# Two helices on a MarR-type domain: which substitutions help a minibinder?

The target is an HTH marR-type domain-containing protein, and the sequence shown may be one domain of it. MarR-type proteins are typically bacterial transcription regulators that bind DNA through a winged helix-turn-helix fold.

Target sequence: MILNRVSAALARSGRIADTAIREALAARGLKPGHAHVLSLLAERGRLSQRALLEELGVDPSVLVTLLNVLEDRGLVTRRRDPRDRRRHIVEISADGVALVAEVDEAVLAVEKELFADLDQEEVRTLRALLDRIAAADARACTE

The binder is a 65-residue minibinder that meets the target with two helices, called helix 1 and helix 2 below.

Starting design: MDFEGLTPEQQERAERFFRFRERLYERRARAAGGDEEDEEELERFRRLLEAAMATYMRRLAAENQ

Predicted structure:
């Protein structure tokens, strides 16, 4: 039966995780796109808007909307690139790093509930298997 | 880390934030090249993480009001 296929089980589990994560982000006034931008900046440092577009895979108007929200909340700043005044360099603020840490904690709490019946070795194995499935889409500059 | 006024739950969160900070710094330091611009960016990042720690601690303290 199709519903008993591993792919169907994966999709169902993914929906459950996505819903819980979205709720945790919403409690902090964030959408997944905001969290993605903040996480990239926290891990990679300041980035141009072009680099952010490449990492996120969204069109420029969507990125501008995300950045406006983040800047209005003091979570990022935008500065003109001294080499090209039409371009901006985006940096995460101290408040932004602190919020990313709070989000990371909230996601860990979600994972504790999702994986409550799995031990640590099983969770590590699950992660490794999921990473192998996702490998064909890997285009990250930093891996 | 100031112990004063933090609940045991808050202390655990502060410790996790400290480790989160260390992981971020280590990833950036490992990715840094050998040139002087990368060293300057890494020092800026260190200062940002110090400020973020101060911000995080203020948020924890505010929960007790």
């Amino acid at each position: 039966m199709i519903l008993n296929r591993v792919s169907a089980a994966l999709a169902r589990s993914g929906r459950i995780a996505d819903t819980a994560i979205r709720e945790a982000l919403a409690a902090r006034g964030l959408k997944p796109g905001h969290a993605h931008v903040l996480s990239l900046l926290a891990e990679r440092g300041r980035l141009s808007q072009r680099a952010l577009l490449e990492e996120l895979g969204v069109d420029p108007s969507v990125l501008v909307t995300l950045l406006n929200v983040l800047e209005d909340r003091g979570l990022v700043t935008r500065r003109r690139d001294p080499r090209d005044r039409r371009r901006h360099i985006v940096e995460i603020s101290a408040d932004g790093v602190a919020l990313v840490a709070e989000v990371d904690e909230a996601v860990l709490a979600v994972e504790k509930e999702l994986f409550a019946d799995l031990d640590q070795e099983e969770v590590r194995t699950l992660r490794a298997l999921l990473d192998r499935i996702a490998a064909a889409d890997a285009r990250a500059c930093t891996e | 880390m100031d112990f004063e006024g933090l609940t045991p739950e808050q202390q655990e969160r502060a410790e996790r934030f400290f480790r989160f900070r260390e992981r971020l710094y280590e990833r950036r330091a490992r990715a840094a090249g050998g040139d002087e611009e990368d060293e300057e960016e890494l020092e800026r990042f260190r200062r940002l993480l110090e400020a973020a720690m101060a911000t995080y601690m203020r948020r924890l303290a505010a929960e007790n009001q």

The site has two parts. One is a short stretch of the target from A42 to R46, where the acid E43 sits beside the bases R44 and R46. The other runs from about E91 to L108, mostly along a helix, where small hydrophobic residues (A94, V97, A98, V100, A101) alternate with acids (D95, E102, D104, E105). The problem throughout is to match both the greasy surface and the charges around it.

Structures and outcomes alike are computed, not measured: each verdict reflects how favorably a structure prediction model judged the modelled interface. Each candidate is compared with the incumbent, the best design so far, and replaces it only if it is predicted to be better.

1. What happens if two leucines facing the target change at once, L24F in helix 1 and L48T in helix 2? The candidate is predicted to bind worse, so the starting design remains the incumbent. L48 lies against the target's S93, A94 and V97, and T48 keeps only faint contact there. F24 does reach E43 as well as A42, but R23 loses its salt bridge with D104. A likely reason is that threonine, smaller and more polar than leucine, fills the greasy patch less well, though the pair was not separated.

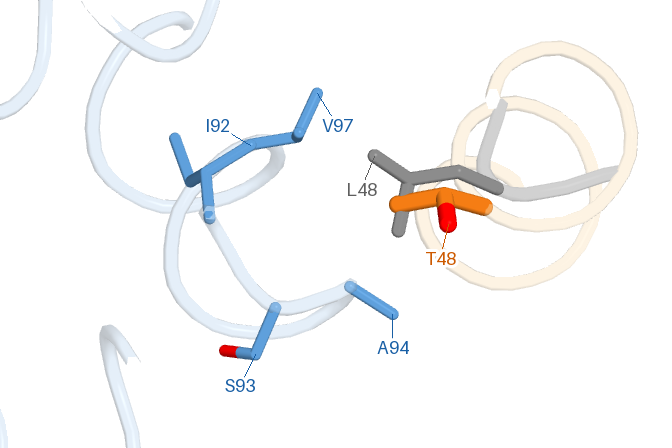
Close-up of L48T, with the old side chain in gray, the new one in orange and the target's I92, S93, A94 and V97 in blue. Throughout, dashed lines are the polar contacts of just the one model drawn; the text counts only contacts that most of the models share.

2. Can the binder give up three arginines, with R27A in helix 1 and R44F and R59H in helix 2? This is computed to be unfavorable, and the incumbent stays. In the incumbent, R27 pairs with the target's E43 and R59 with E102; neither A27 nor H59 keeps a steady contact. The binder's R44 pairs with E91 while sitting close to a like charge, the target's R46. F44 instead rests against G45, R46 and E91. The loss of salt bridges to acids is a plausible cause, but the three changes cannot be ranked.

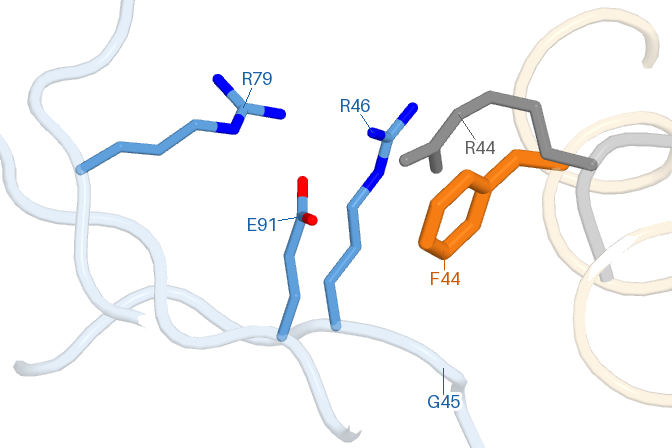
Close-up of R44F with the target's G45, R46, R79 and E91.

3. What if two of those positions change more gently, with R27K in helix 1 and R59Y in helix 2? The candidate is predicted to bind about as well as the incumbent, which is kept. K27 holds the salt bridge with E43, as expected when one positive side chain replaces another. Y59 gives up the salt bridge with E102 but gains a hydrogen bond to D95 and contact with A98. One set of contacts appears to stand in for the other.

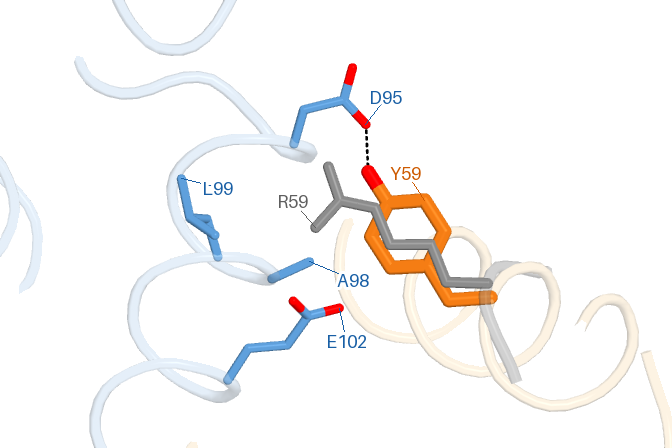
Close-up of R59Y with the target's D95, A98, L99 and E102.

4. How does the design take F20N in helix 1 together with E41L and A52I in helix 2? Very badly: it is predicted to bind far worse, and the incumbent stands. F20 sits against V100, A101 and D104, E41 forms a salt bridge with the target's R46, and A52 touches A94 and V97. For the candidate, the model no longer places the binder with confidence, so there are no new contacts to read. Putting a polar asparagine where a phenylalanine met a greasy surface probably hurts, but any of the three could be responsible.

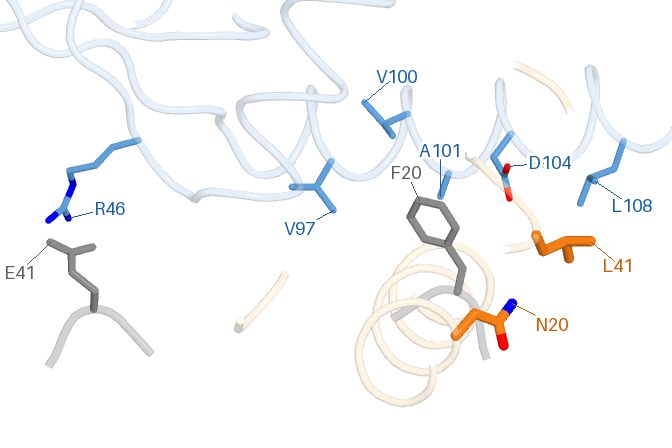
Close-up of F20N and E41L with the target's R46, V97, V100, A101, D104 and L108.

5. Does it matter if R28K in helix 1 is paired with A52G in helix 2? Hardly: the candidate is computed to be neither clearly favorable nor unfavorable, and the incumbent is retained. K28 still lies against the target's R44 and adds a hydrogen bond to its backbone. G52, lacking a side chain, has only slight contact with A94, V97 and A98. Elsewhere F17 and F20 lose some contacts while Y56 gains A101 and E105. The gains and losses may simply offset each other.

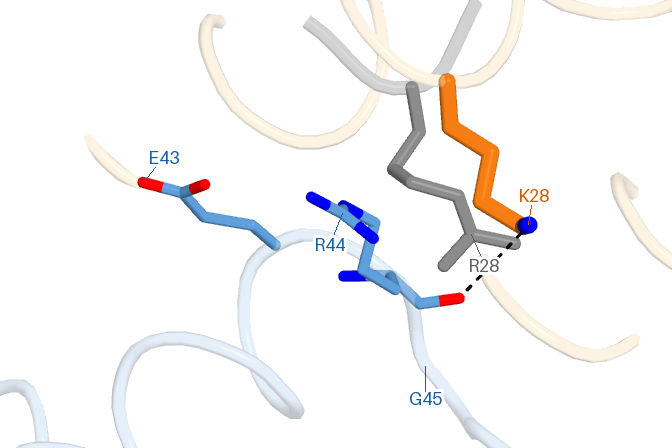
Close-up of R28K with the target's E43, R44 and G45.

6. What do two phenylalanine replacements do, F18N in helix 1 and F45Y in helix 2? Together they are predicted to bind better, and this candidate becomes the incumbent. Residue 18 has no steady contact with the target before or after. Residue 45 changes a great deal: F45 only brushes A42, whereas Y45 hydrogen-bonds to the backbone of A42 and rests against E43, R44 and G45. The tyrosine's hydroxyl, which phenylalanine lacks, offers a reasonable explanation, although F18N was never tested apart from it.

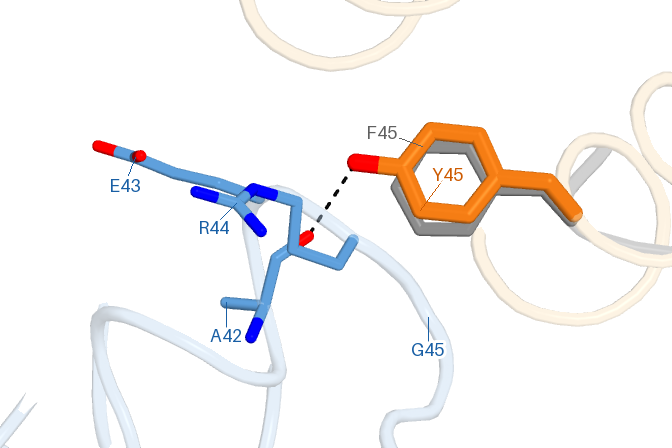
Close-up of F45Y with the target's A42, E43, R44 and G45.

7. Could F17Y in helix 1 and Y56P in helix 2 improve on that? The pair is computed to be strongly unfavorable, and the incumbent is unchanged. Y17 keeps A101 but loses A98. P56 loses all steady contact, where Y56 had rested against A98 and E102, and nearby R59 loses its salt bridge with D95. R28 gains a hydrogen bond to the backbone of the target's R44, evidently not enough to compensate. Proline generally disrupts helices, so Y56P is the likelier culprit, though not an isolated one.

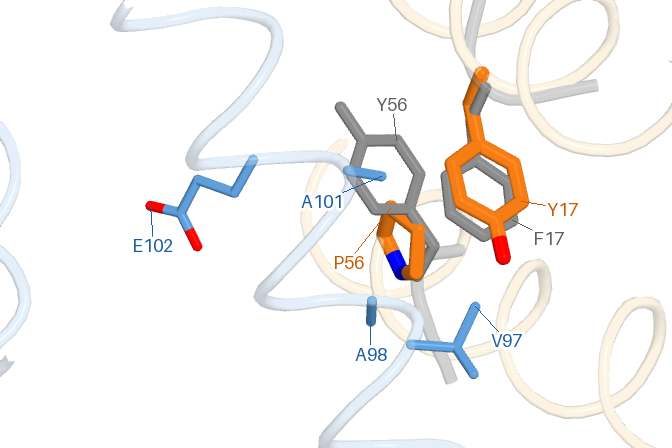
Close-up of F17Y and Y56P with the target's V97, A98, A101 and E102.

8. What if the same two positions change differently, as F17A/Y56F, with R28K added in helix 1? This candidate is predicted to bind better and is the new incumbent. A17 abandons the contacts F17 made with A98 and A101, so a large side chain there seems dispensable. F56 stays at the surface, now against A101 and E102. K28 replaces an arginine that only skimmed E43 and R44, and it hydrogen-bonds to the backbone of the target's R44. That new bond may help, but the three substitutions share the credit.

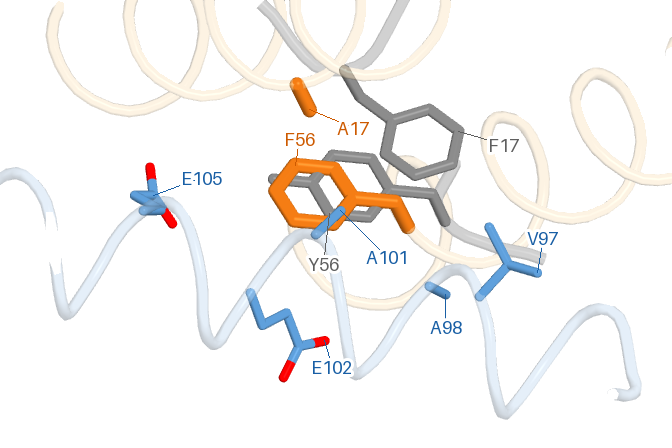
Close-up of Y56F and F17A with the target's V97, A98, A101, E102 and E105.

9. Can the design accept R13Y in helix 1 and Y45L in helix 2? It is predicted to bind far worse, and the incumbent holds. R13 forms a salt bridge with E105, while Y45 hydrogen-bonds to the backbone of A42 and E43 and lies against E43, R44 and G45. The candidate's placement is too uncertain to supply new contacts. Leucine has no group to make Y45's hydrogen bonds, and tyrosine lacks arginine's positive charge, so either change could contribute.

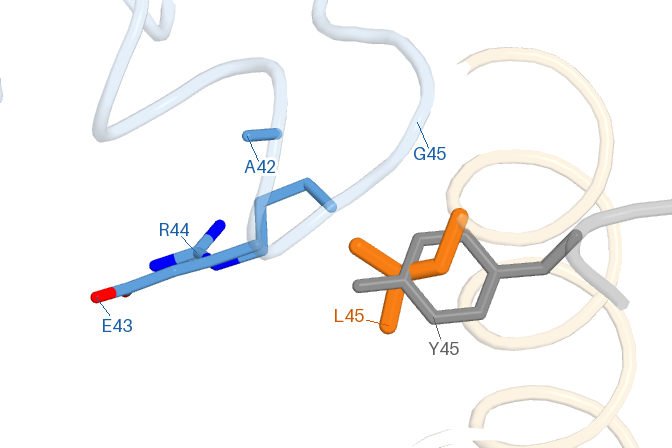
Close-up of Y45L, laid onto the earlier design's pose, with the target's A42, E43, R44 and G45.

10. What follows from reversing a charge in helix 1 and trimming a ring in helix 2, R16D/F56V? Little, it seems: the candidate is predicted to bind about as well, and the incumbent is kept. R16 pairs with E105, but D16 sits near that same acid with a like charge. V56 trades A101 and E102 for A98, and R59 loses its salt bridge with E102. On paper these look like losses, and the contacts do not explain why the prediction barely moves.

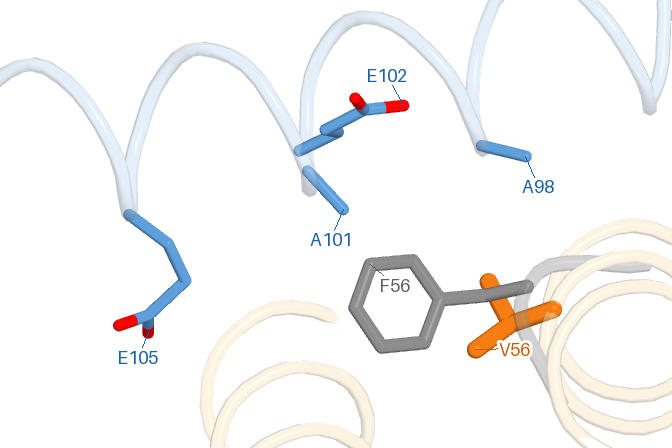
Close-up of F56V with the target's A98, A101, E102 and E105.

11. Is there room for two tyrosines in helix 2, L48Y and T55Y, alongside R13Q in helix 1? The combination is computed to be strongly unfavorable, and the incumbent remains. L48 lies against S93, A94 and V97, T55 against A98, and R13 pairs with E105. With the candidate, the model loses its confident placement of the binder. Tyrosine is much bulkier than leucine or threonine, so crowding is a fair guess, but the lost charge at residue 13 is another possibility.

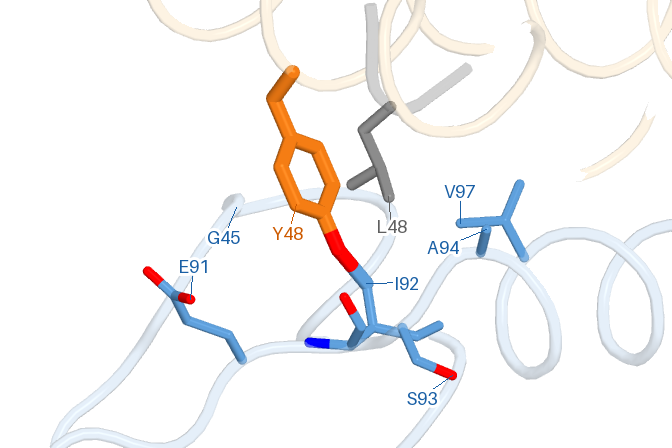
Close-up of L48Y with the target's G45, E91, I92, S93, A94 and V97.

12. What if F20Y in helix 1 merely adds a hydroxyl, while L48N in helix 2 makes a leucine polar? The candidate is predicted to bind far worse, leaving the incumbent in place. F20 rests against V100, A101 and D104, and L48 against S93, A94 and V97. Again no trustworthy placement emerges, so the new contacts are unknown. Both substitutions add polarity where the binder meets hydrophobic residues, which plausibly weakens the fit, but this pair alone cannot divide the blame.

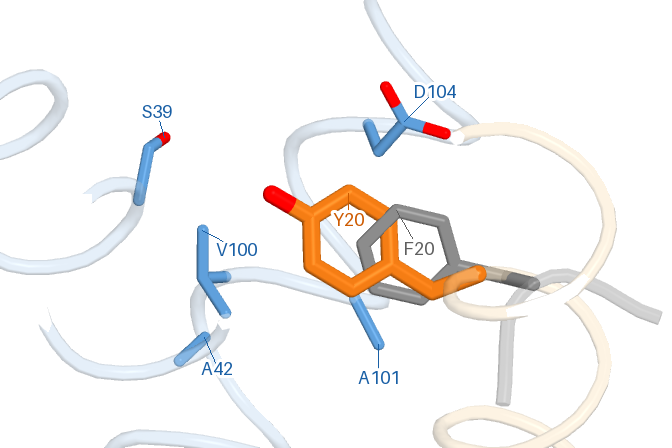
Close-up of F20Y with the target's S39, A42, V100, A101 and D104.

13. How does F20Y fare in other company, with K28N in helix 1 and A51V in helix 2? It is again predicted to bind worse, though less drastically, and the incumbent stays. This time the binder is placed: Y20 keeps V100 but loses A101 and D104. N28 drops the hydrogen bond to the backbone of the target's R44, and R13 loses its salt bridge with E105. V51 gains contact with A94. Asparagine is shorter than lysine and uncharged, which may explain the loss at residue 28. Since F20Y is present here without a collapse, L48N probably did much of the damage in the previous candidate.

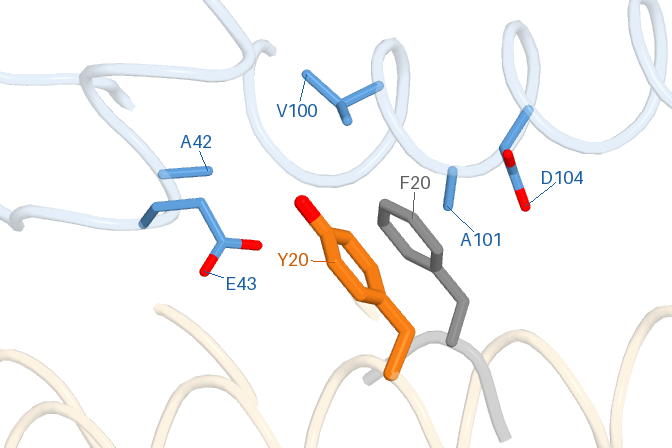
Close-up of F20Y with the target's A42, E43, V100, A101 and D104.

14. What if Y45F removes only a hydroxyl, and A51G only a methyl group, both in helix 2? Small as they look, they are computed to be strongly unfavorable together, and the incumbent survives. F45 loses the hydrogen bonds to the backbone of A42 and E43 and keeps only G45 of its former neighbors. G51 touches A94 as lightly as A51 did. The missing hydroxyl fits the lost hydrogen bonds, but glycine also makes helices more flexible, so A51G may matter too.

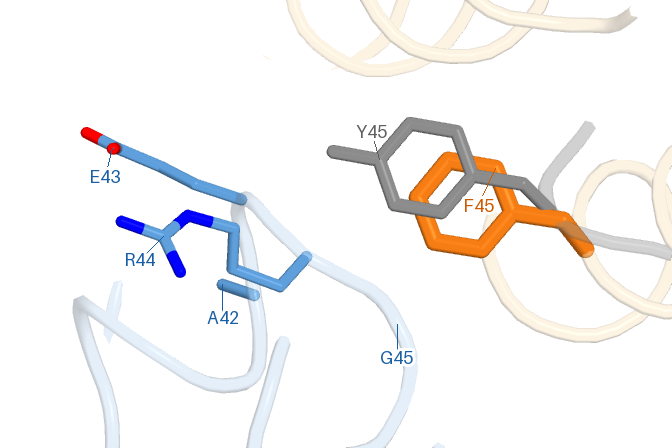
Close-up of Y45F with the target's A42, E43, R44 and G45.

15. Would two isoleucines in helix 2, T55I and M57I, suit the surface? Yes: the candidate is predicted to bind better and becomes the incumbent. T55 touches only A98, while I55 reaches A94, D95 and A98, and neighboring A52 gains A98. Residue 57 has no steady contact either way. R13's salt bridge with E105 is lost, yet the balance is favorable. Isoleucine is larger and more hydrophobic than threonine, which suits the alanines here, though M57I was not tested separately.

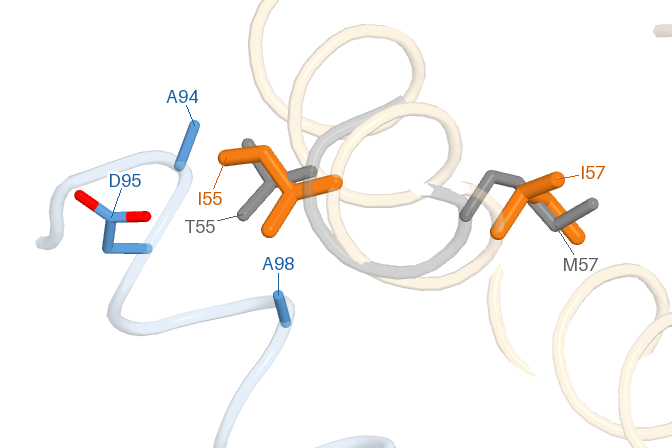
Close-up of T55I and M57I with the target's A94, D95 and A98.

16. Can helix 1 become more polar at its center, with F20Q and L24R? It is predicted to bind far worse, and the incumbent is not displaced. F20 rests against V100 and A101, but Q20 has no steady contact. L24 lies against E43, whereas R24 has only weak contact with V100 and D104. Replacing two hydrophobic side chains with polar ones likely costs the greasy contact, and the data do not say which loss is larger.

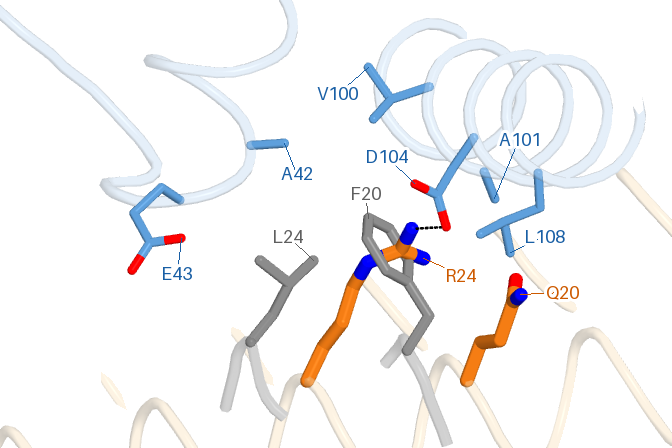
Close-up of L24R and F20Q with the target's A42, E43, V100, A101, D104 and L108.

The best design overall is therefore the T55I/M57I candidate, which also carries F17A, F18N, R28K, F45Y and Y56F. It is predicted to bind far better than the starting design, with a confidently modelled interface.

Final design: MDFEGLTPEQQERAERANRFRERLYERKARAAGGDEEDEEELERYRRLLEAAMAIFIRRLAAENQ

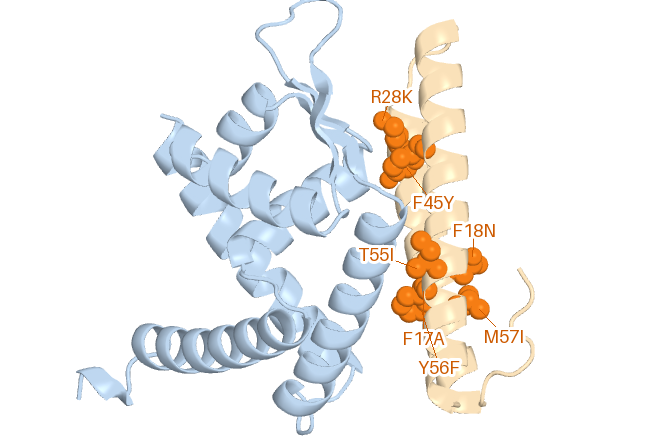
The whole final complex, with the target in pale blue, the binder in pale orange and the side chains that differ from the start as orange spheres.

What does this target want from a binder? The predictions favor a hydrophobic core flanked by selected polar contacts. In helix 1, F20 covers V100 and A101, and every candidate that replaced it with asparagine, tyrosine or glutamine fared worse, always alongside other changes. L24 is also best left as leucine on present evidence. In helix 2, L48 fills the patch at S93, A94 and V97; threonine, tyrosine and asparagine all appeared in losing candidates. Isoleucine at 55 looks better than threonine, while tyrosine there came with a large loss. Residue 56 tolerates tyrosine, phenylalanine and probably valine, but proline is best avoided.

Polar contacts matter where they have a partner. Y45 is favored for its hydrogen bonds to the backbone of A42 and E43, and K28 for its bond to the backbone of the target's R44. Around the acids, positive side chains are a sensible default: R59 reaches D95 and E102, and R13 and R16 lie near E105. They are not equally strict, since R59Y and R16D each appeared in candidates predicted to be about level. Across from the target's R46, the acid E41 is the natural match. Residue 17 does not need a large side chain, and residues 18 and 57 make no steady contact, so their effects remain unresolved. Above all, the predictions advise against placing polar side chains at 20 or 48. Because nearly every lesson comes from combined substitutions, single changes would be the next useful test.